# Shaping a nanobody against a clostridial DtxR-type protein

An arginine sits on a helix of the target, an HTH dtxR-type domain-containing protein from Clostridia. Its long side chain offers both a surface to lean on and a charged tip that can donate hydrogen bonds.

Target sequence: MEKCINEQAKQLTPSAIKYLMATAQLCSAGEGARCVDVAARLNVSKPSAHAMIQNLCSLGLATKKRYGIVRLTPEGEAQAKLCEACYAPLYERMHAALALDEELCRSVALNVLSQSYERIDELAESLNTENTAYPMKEMYSL

Starting nanobody: QVQLVESGGGLVQVGGSLRLSCVVSGSSISGYPMGWYRQAPGKRREMVADISVLFGTLYAGSVKGRFTISRDNAKKTSYLQMNNVKPEDTGVYYCRLGALRDYWGQGTQVTVSS

The two are predicted to dock like this:
Amino acid sequence: MEKCINEQAKQLTPSAIKYLMATAQLCSAGEGARCVDVAARLNVSKPSAHAMIQNLCSLGLATKKRYGIVRLTPEGEAQAKLCEACYAPLYERMHAALALDEELCRSVALNVLSQSYERIDELAESLNTENTAYPMKEMYSL
Amino acid sequence: QVQLVESGGGLVQVGGSLRLSCVVSGSSISGYPMGWYRQAPGKRREMVADISVLFGTLYAGSVKGRFTISRDNAKKTSYLQMNNVKPEDTGVYYCRLGALRDYWGQGTQVTVSS
């Protein structure tokens, strides 16, 4: 209903979205995510992970704790949830409709999500309104 | 309606094995992250294992190397293979399907006895 998107974070790159989602997954395992675990999860260098985590912090989506621990802020958790809610149906539809390999489907879904990020609340609702594999099928026929 | 039903819980001896299943109805699971959580008496619910198409599998440190999460999209089912179980693995195990909102099962009891 209400928007949870920080006005300053109205556009995220595909990479930033990926980092946000990875951090959220790692945080679900405990009190937070370690920067080294984020780097390993994404198969990137530690300096690259550190730089992107700093970017998420500057956007108000994450905070750094002691000993390299990262937590998502409430806003970061809300945005990660929206990203997850959009990513899965986008991926599924691309994979089913386009017969693309899995890596390309992942990339295309992230790019669509990034390009639509400013309106992510609306996108999430549209993709998930009916709790079916094609929740907004009727929208396309109008 | 999306429903998650866990099964396969029960009594298992220390060092033994058990396989939990979570069948989803009312939605595809393809592309959606799924997970297993557990709650022991007097403790908070904690993540045990997670599987996503974007990042693969993730395990809590206490179960890594002993538990394996998997999924079968055609059967709309997630599995948790529990090997070499320990007393601290006792608890109610919940399945999660991650979408705009989290969907949870009702839980299945696992009790590890000596």

Residues are numbered sequentially along each chain, not by an antibody scheme, making that arginine Arg41. Every structure and outcome here comes from computation, with no affinity measured. Each variant is built on and compared with the best design so far, called the template. All replacements are in the binder.

## 1. F55N

Phe55 in CDR2 nestles among target Lys18, Met21, Ala22, Gln25, Arg41 and Leu42, and its backbone hydrogen-bonds to Arg41. What happens with asparagine here?

Prediction: The variant is predicted to bind far more weakly and is dropped. No reliable pose emerges, probably because a small polar side chain cannot fill the ring's largely nonpolar berth.

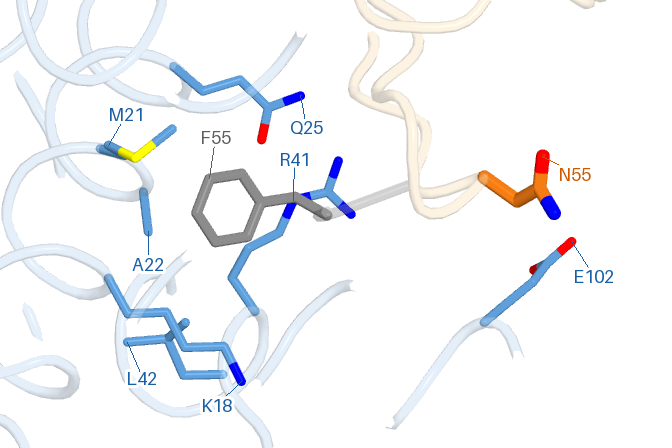
F55N overlaid on the template's pose near Met21, Gln25 and Arg41, with the old side chain gray, the new one orange and target residues blue. These views use one predicted model apiece and draw its polar contacts as dashes; some don't hold up in repeat predictions, and the text doesn't count them.

## 2. L58P

Leu58 in CDR2 rests against target Gln25 and Leu26. How does proline fare?

Prediction: Predicted binding is much weaker, so the template stays. The binder cannot be placed with confidence. Proline lacks leucine's reach and may also distort the backbone.

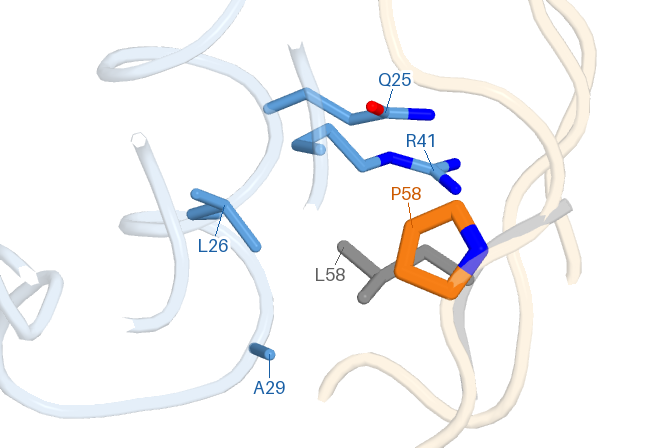
L58P overlaid on the template's pose beside target Gln25 and Leu26.

## 3. G26N and T57V

Gly26 in CDR1 has no lasting target contact, while Thr57 in CDR2 hydrogen-bonds through its backbone to target Arg41. What do asparagine and valine do?

Prediction: The pair is predicted to be harmless but is not kept. Asn26 makes no steady contact, and Val57 retains the backbone bond, which evidently does not need threonine's hydroxyl.

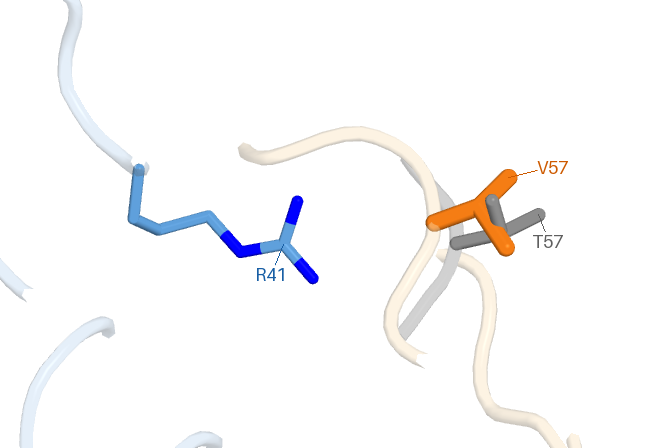
T57V beside target Arg41.

## 4. G98A and L100G

In CDR3, Gly98 has no steady partner and Leu100 lies against target Ala85 and Asn128. What if the first gains a methyl group and the second loses its side chain?

Prediction: Predicted binding is about the same, and the template stands. Ala98 grazes target Glu84, and Gly100 only brushes Ala85. The pose shifts, with binder Ser30 taking over from binder Ser28 in bonding to target Glu92. This adjustment may offset the lost packing.

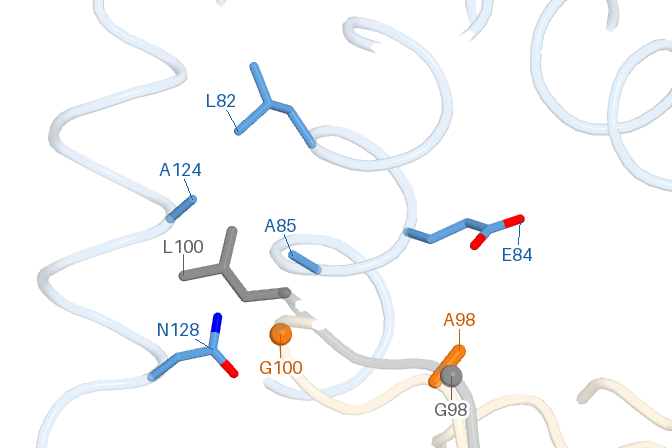
L100G and G98A near target Glu84, Ala85 and Asn128.

## 5. P33R and L100F

Pro33 in CDR1 just reaches target Glu84, and binder Leu100 meets target Ala85 and Asn128. How do the larger arginine and phenylalanine compare?

Prediction: This variant is predicted to bind more tightly and becomes the template. Arg33 lies against target Gln25, forms a salt bridge with Glu84 and hydrogen-bonds to target Ser28. Phe100 adds target Ala124 to leucine's contacts, while binder Ser30 and Gly31 gain hydrogen bonds to target Glu92. Charge pairing, wider packing or both could be responsible.

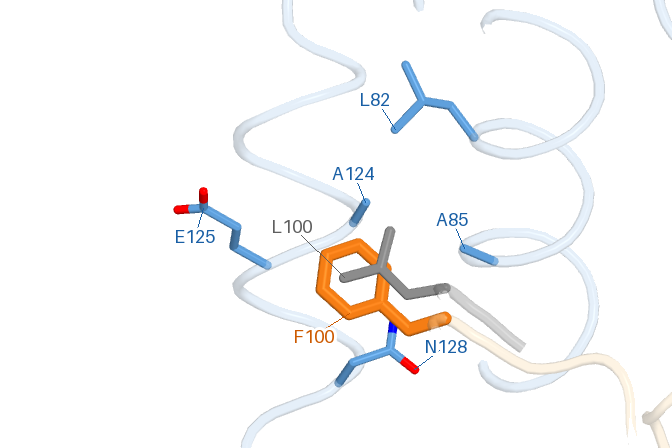
L100F beside target Ala85, Ala124 and Asn128.

## 6. R33L and G56Q

Binder Arg33 engages target Gln25, Ser28 and Glu84, and the backbone of Gly56 in CDR2 bonds to target Arg41. What follows from leucine and glutamine?

Prediction: The replacements are predicted to be very harmful and are discarded. No dependable pose is found. Leucine cannot form the salt bridge, and glutamine may crowd the loop near Arg41, but their effects cannot be separated.

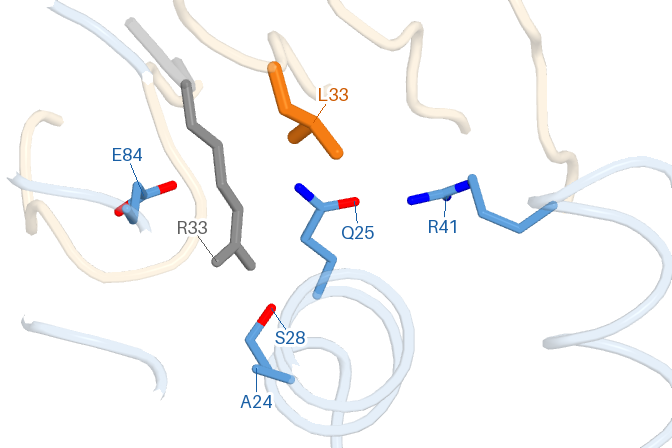
R33L near target Gln25, Ser28 and Glu84.

## 7. Y32W and F55W

Tyr32 in CDR1 contacts target Ala88 and Glu92, while binder Phe55 occupies the patch around target Met21 and Arg41. What if both become tryptophan?

Prediction: Much weaker binding is predicted, and the template is retained. Trp55 gains a hydrogen bond to target Gln25 but loses Lys18 and Leu42. Trp32 trades target Glu92 for Ala85 and Pro89. Binder Ser30 and Gly31 lose their backbone bonds to Glu92, suggesting that the extra bulk unsettles the fit.

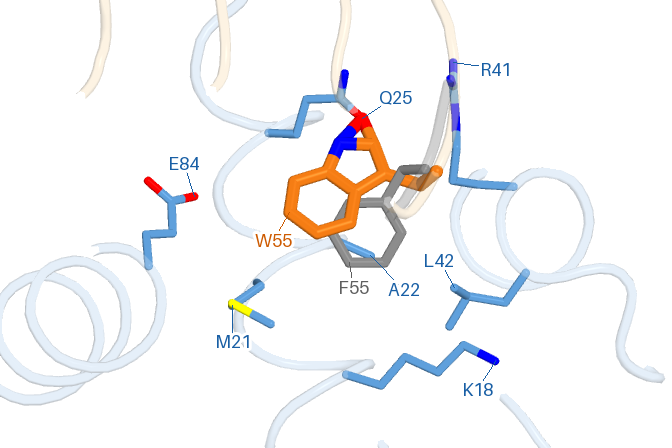
F55W among target Met21, Ala22, Gln25 and Arg41.

## 8. T57P

Binder Thr57 holds target Arg41 through its backbone. What does proline's ring change?

Prediction: The replacement is predicted to be harmless, and the template keeps threonine. The bond survives, as it did with valine, probably because it uses the backbone carbonyl that all these residues share.

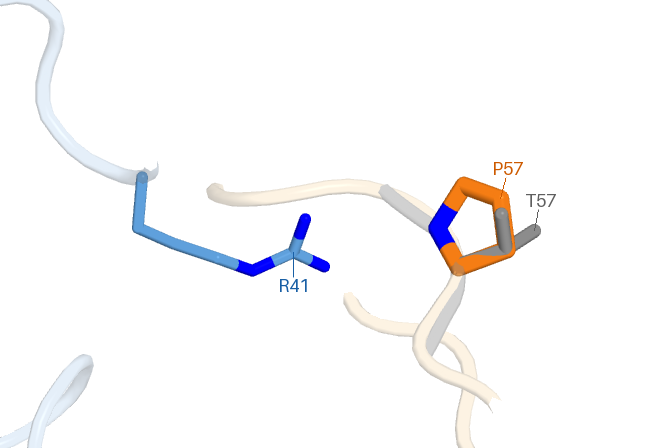
T57P beside target Arg41.

## 9. D50N and S52D

In CDR2, Asp50 hydrogen-bonds to target Gln25, which binder Ser52 only skims. What happens when the negative charge moves from position 50 to 52?

Prediction: The variant is predicted to bind more weakly and is set aside. Asp52 takes over the bond, leaving Asn50 in faint contact. Binder Phe55 no longer rests on target Arg41, and binder Arg33 loses its bond to target Ser28. Gripping Gln25 from a new position may disturb the neighbouring contacts.

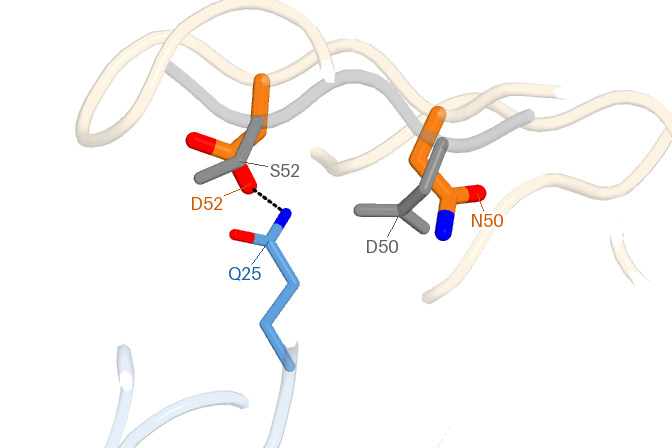
D50N and S52D around target Gln25.

## 10. F100G

Binder Phe100 covers target Ala85, Ala124 and Asn128. What is the effect of removing its side chain?

Prediction: Predicted binding hardly changes, and Phe100 stays in the template. Gly100 lightly touches target Lys81, Glu84 and Ala85, and binder Arg33 loses its bond to target Ser28. The ring seems to contribute little here, which points indirectly to Arg33 for the gain in variant 5.

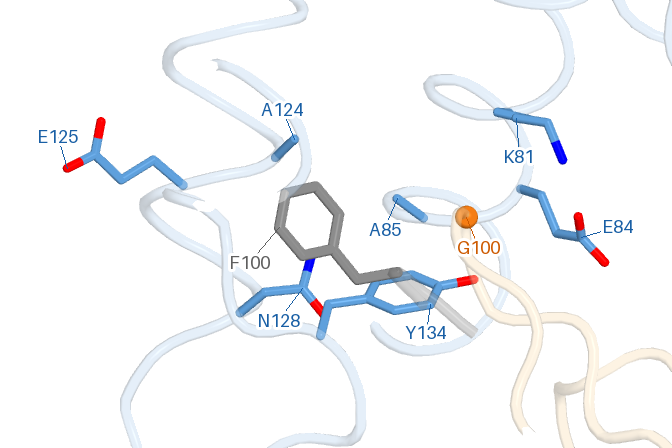
F100G near target Ala85, Ala124 and Asn128.

## 11. Y32I and S52N

Binder Tyr32 leans on target Ala88 and Glu92, and binder Ser52 brushes target Gln25. How do isoleucine and asparagine perform?

Prediction: Predicted binding is far weaker, so neither is adopted. Ile32 scarcely reaches Ala88, and Asn52 still only brushes Gln25. Binder Ser28 and Ser30 lose their hydrogen bonds to Glu92, so tyrosine may help position CDR1, although Asn52 could share the blame.

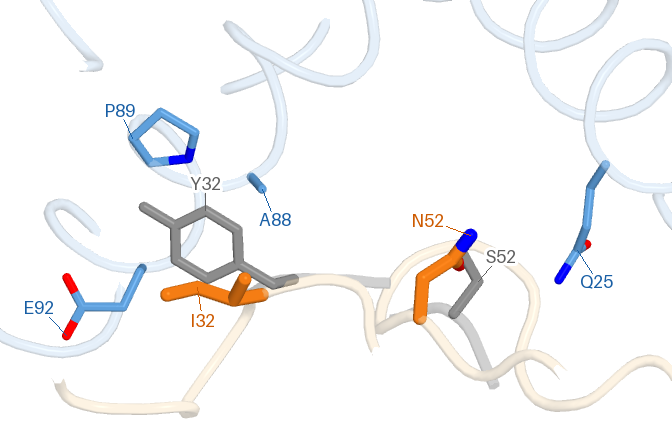
Y32I and S52N with target Gln25, Ala88 and Glu92.

## 12. G98P

Gly98 in CDR3 has no consistent contact with the target. What comes of exchanging flexible glycine for rigid proline?

Prediction: The replacement is predicted to be helpful and joins the template. Pro98 only grazes target Glu84, and the bond from binder Arg33 to target Ser28 disappears, so contacts do not explain the gain. Proline may steady CDR3 in a suitable shape.

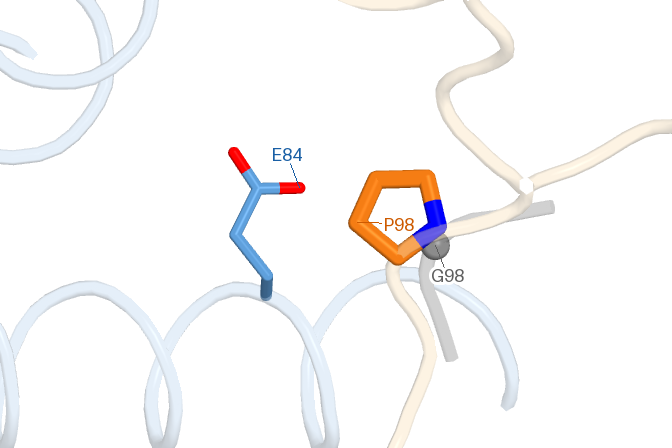
G98P beside target Glu84.

## 13. S28I and L54P

Binder Ser28 hydrogen-bonds to target Glu92, while Leu54 in CDR2 sits among target Met21, Tyr87, Arg106 and Leu110. What do isoleucine and proline bring?

Prediction: This pair is predicted to bind much more weakly and goes no further. Ile28 has no steady partner, and Pro54 keeps only Tyr87. Binder Ser30 and Gly31 also lose their backbone bonds to Glu92. Losses in either loop could outweigh the new contacts made by binder Ile29 and Tyr32.

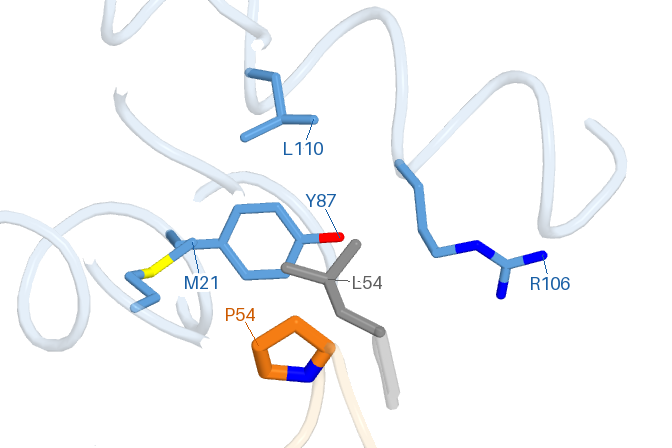
L54P among target Met21, Tyr87, Arg106 and Leu110.

## 14. G56T and F100W

Binder Gly56 now lightly touches target Gln25 and Arg41, and binder Phe100 lies on target Ala85, Ala124 and Asn128. What if both grow?

Prediction: The combination is predicted to be very harmful, leaving the template unchanged. No convincing pose appears, as when Gly56 was replaced in variant 6. That position may need glycine, though it is not changed alone in either case and tryptophan could be too large.

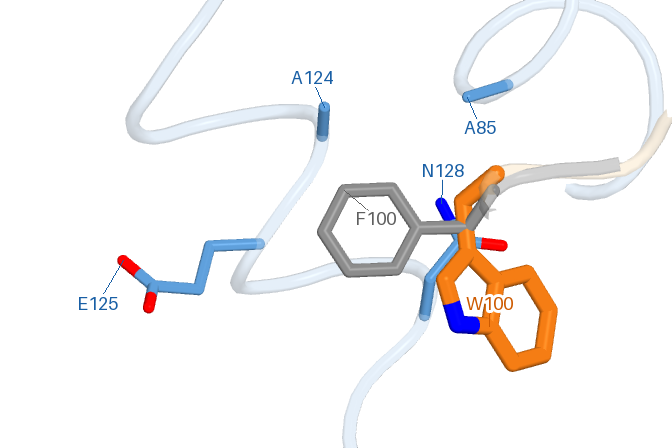
F100W overlaid on the template's pose near target Ala85, Ala124 and Asn128.

## 15. R101S and Y103F

Neither Arg101 nor Tyr103 in CDR3 has a steady target partner. What happens with serine and phenylalanine?

Prediction: Predicted binding is stronger, and both replacements enter the template. Ser101 hydrogen-bonds through its side chain and backbone to Glu130 in a target loop, and Phe103 rests against that glutamate. Binder Phe100 gains a backbone bond to Glu130 and contacts with target Cys86 and Leu127. Together the replacements seem to let CDR3 settle closer.

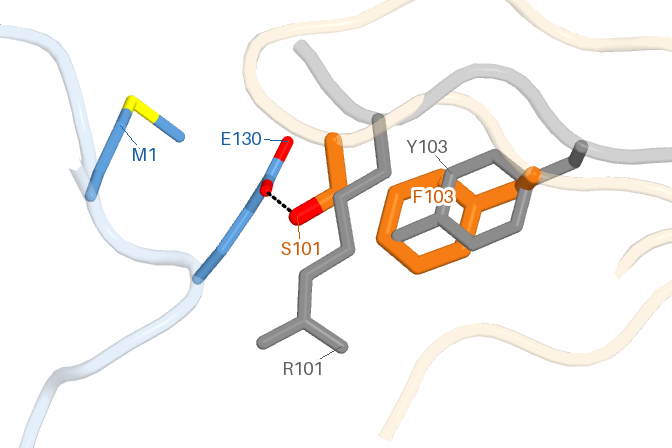
R101S and Y103F near target Glu130.

## 16. R33K

Binder Arg33 now makes only glancing contact with target Ala24, Gln25, Ser28 and Glu84. How does lysine compare?

Prediction: Predicted binding is essentially unchanged, and arginine stays. Lys33 just reaches Glu84. Binder Asp50 loses its bond to Gln25, while binder Leu54 picks up target Leu110. Keeping a positive charge near Glu84 may be enough.

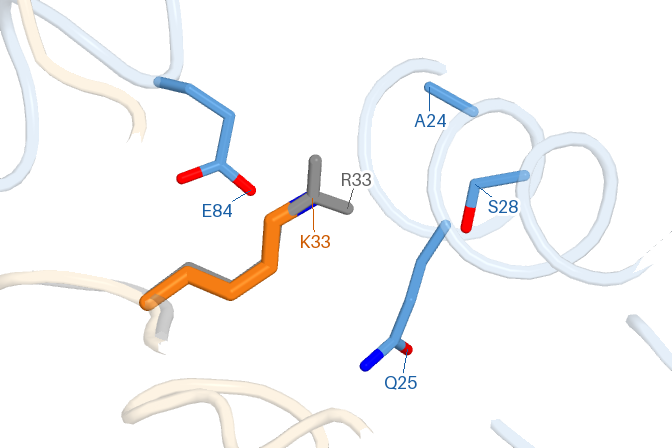
R33K near target Gln25, Ser28 and Glu84.

## The resulting design

Variant 15 is the best overall. It carries P33R, G98P, L100F, R101S and Y103F, and is predicted to bind far more tightly than the starting nanobody.

Final sequence: QVQLVESGGGLVQVGGSLRLSCVVSGSSISGYRMGWYRQAPGKRREMVADISVLFGTLYAGSVKGRFTISRDNAKKTSYLQMNNVKPEDTGVYYCRLPAFSDFWGQGTQVTVSS

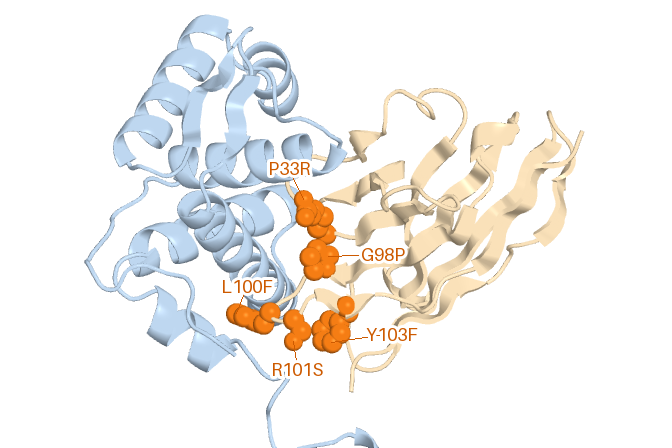
The final complex, with the target pale blue, the binder pale orange and side chains that differ from the start as orange spheres.

## What this target wants from a binder

In CDR2, the predictions favor hydrophobic side chains against the target helices: Phe55 between Met21 and Arg41, Leu58 on Gln25 and Leu26, and probably Leu54 by Tyr87. Position 57 binds through its backbone and tolerates valine or proline. Asp50 with Ser52 suits target Gln25.

In CDR1, they favor Tyr32 and small residues that hydrogen-bond to target Glu92, along with arginine or lysine at 33 near target Glu84. In CDR3, they favor proline at 98 and the Ser101 and Phe103 pair against target Glu130. Phe100 packs broadly in the final design, though its ring is dispensable in an earlier template.

The predictions argue against asparagine at binder position 55 and proline at 58. On evidence from paired replacements only, they also discourage enlarging Gly56, replacing Tyr32, putting tryptophan at 55 or proline at 54, and moving the negative charge from 50 to 52.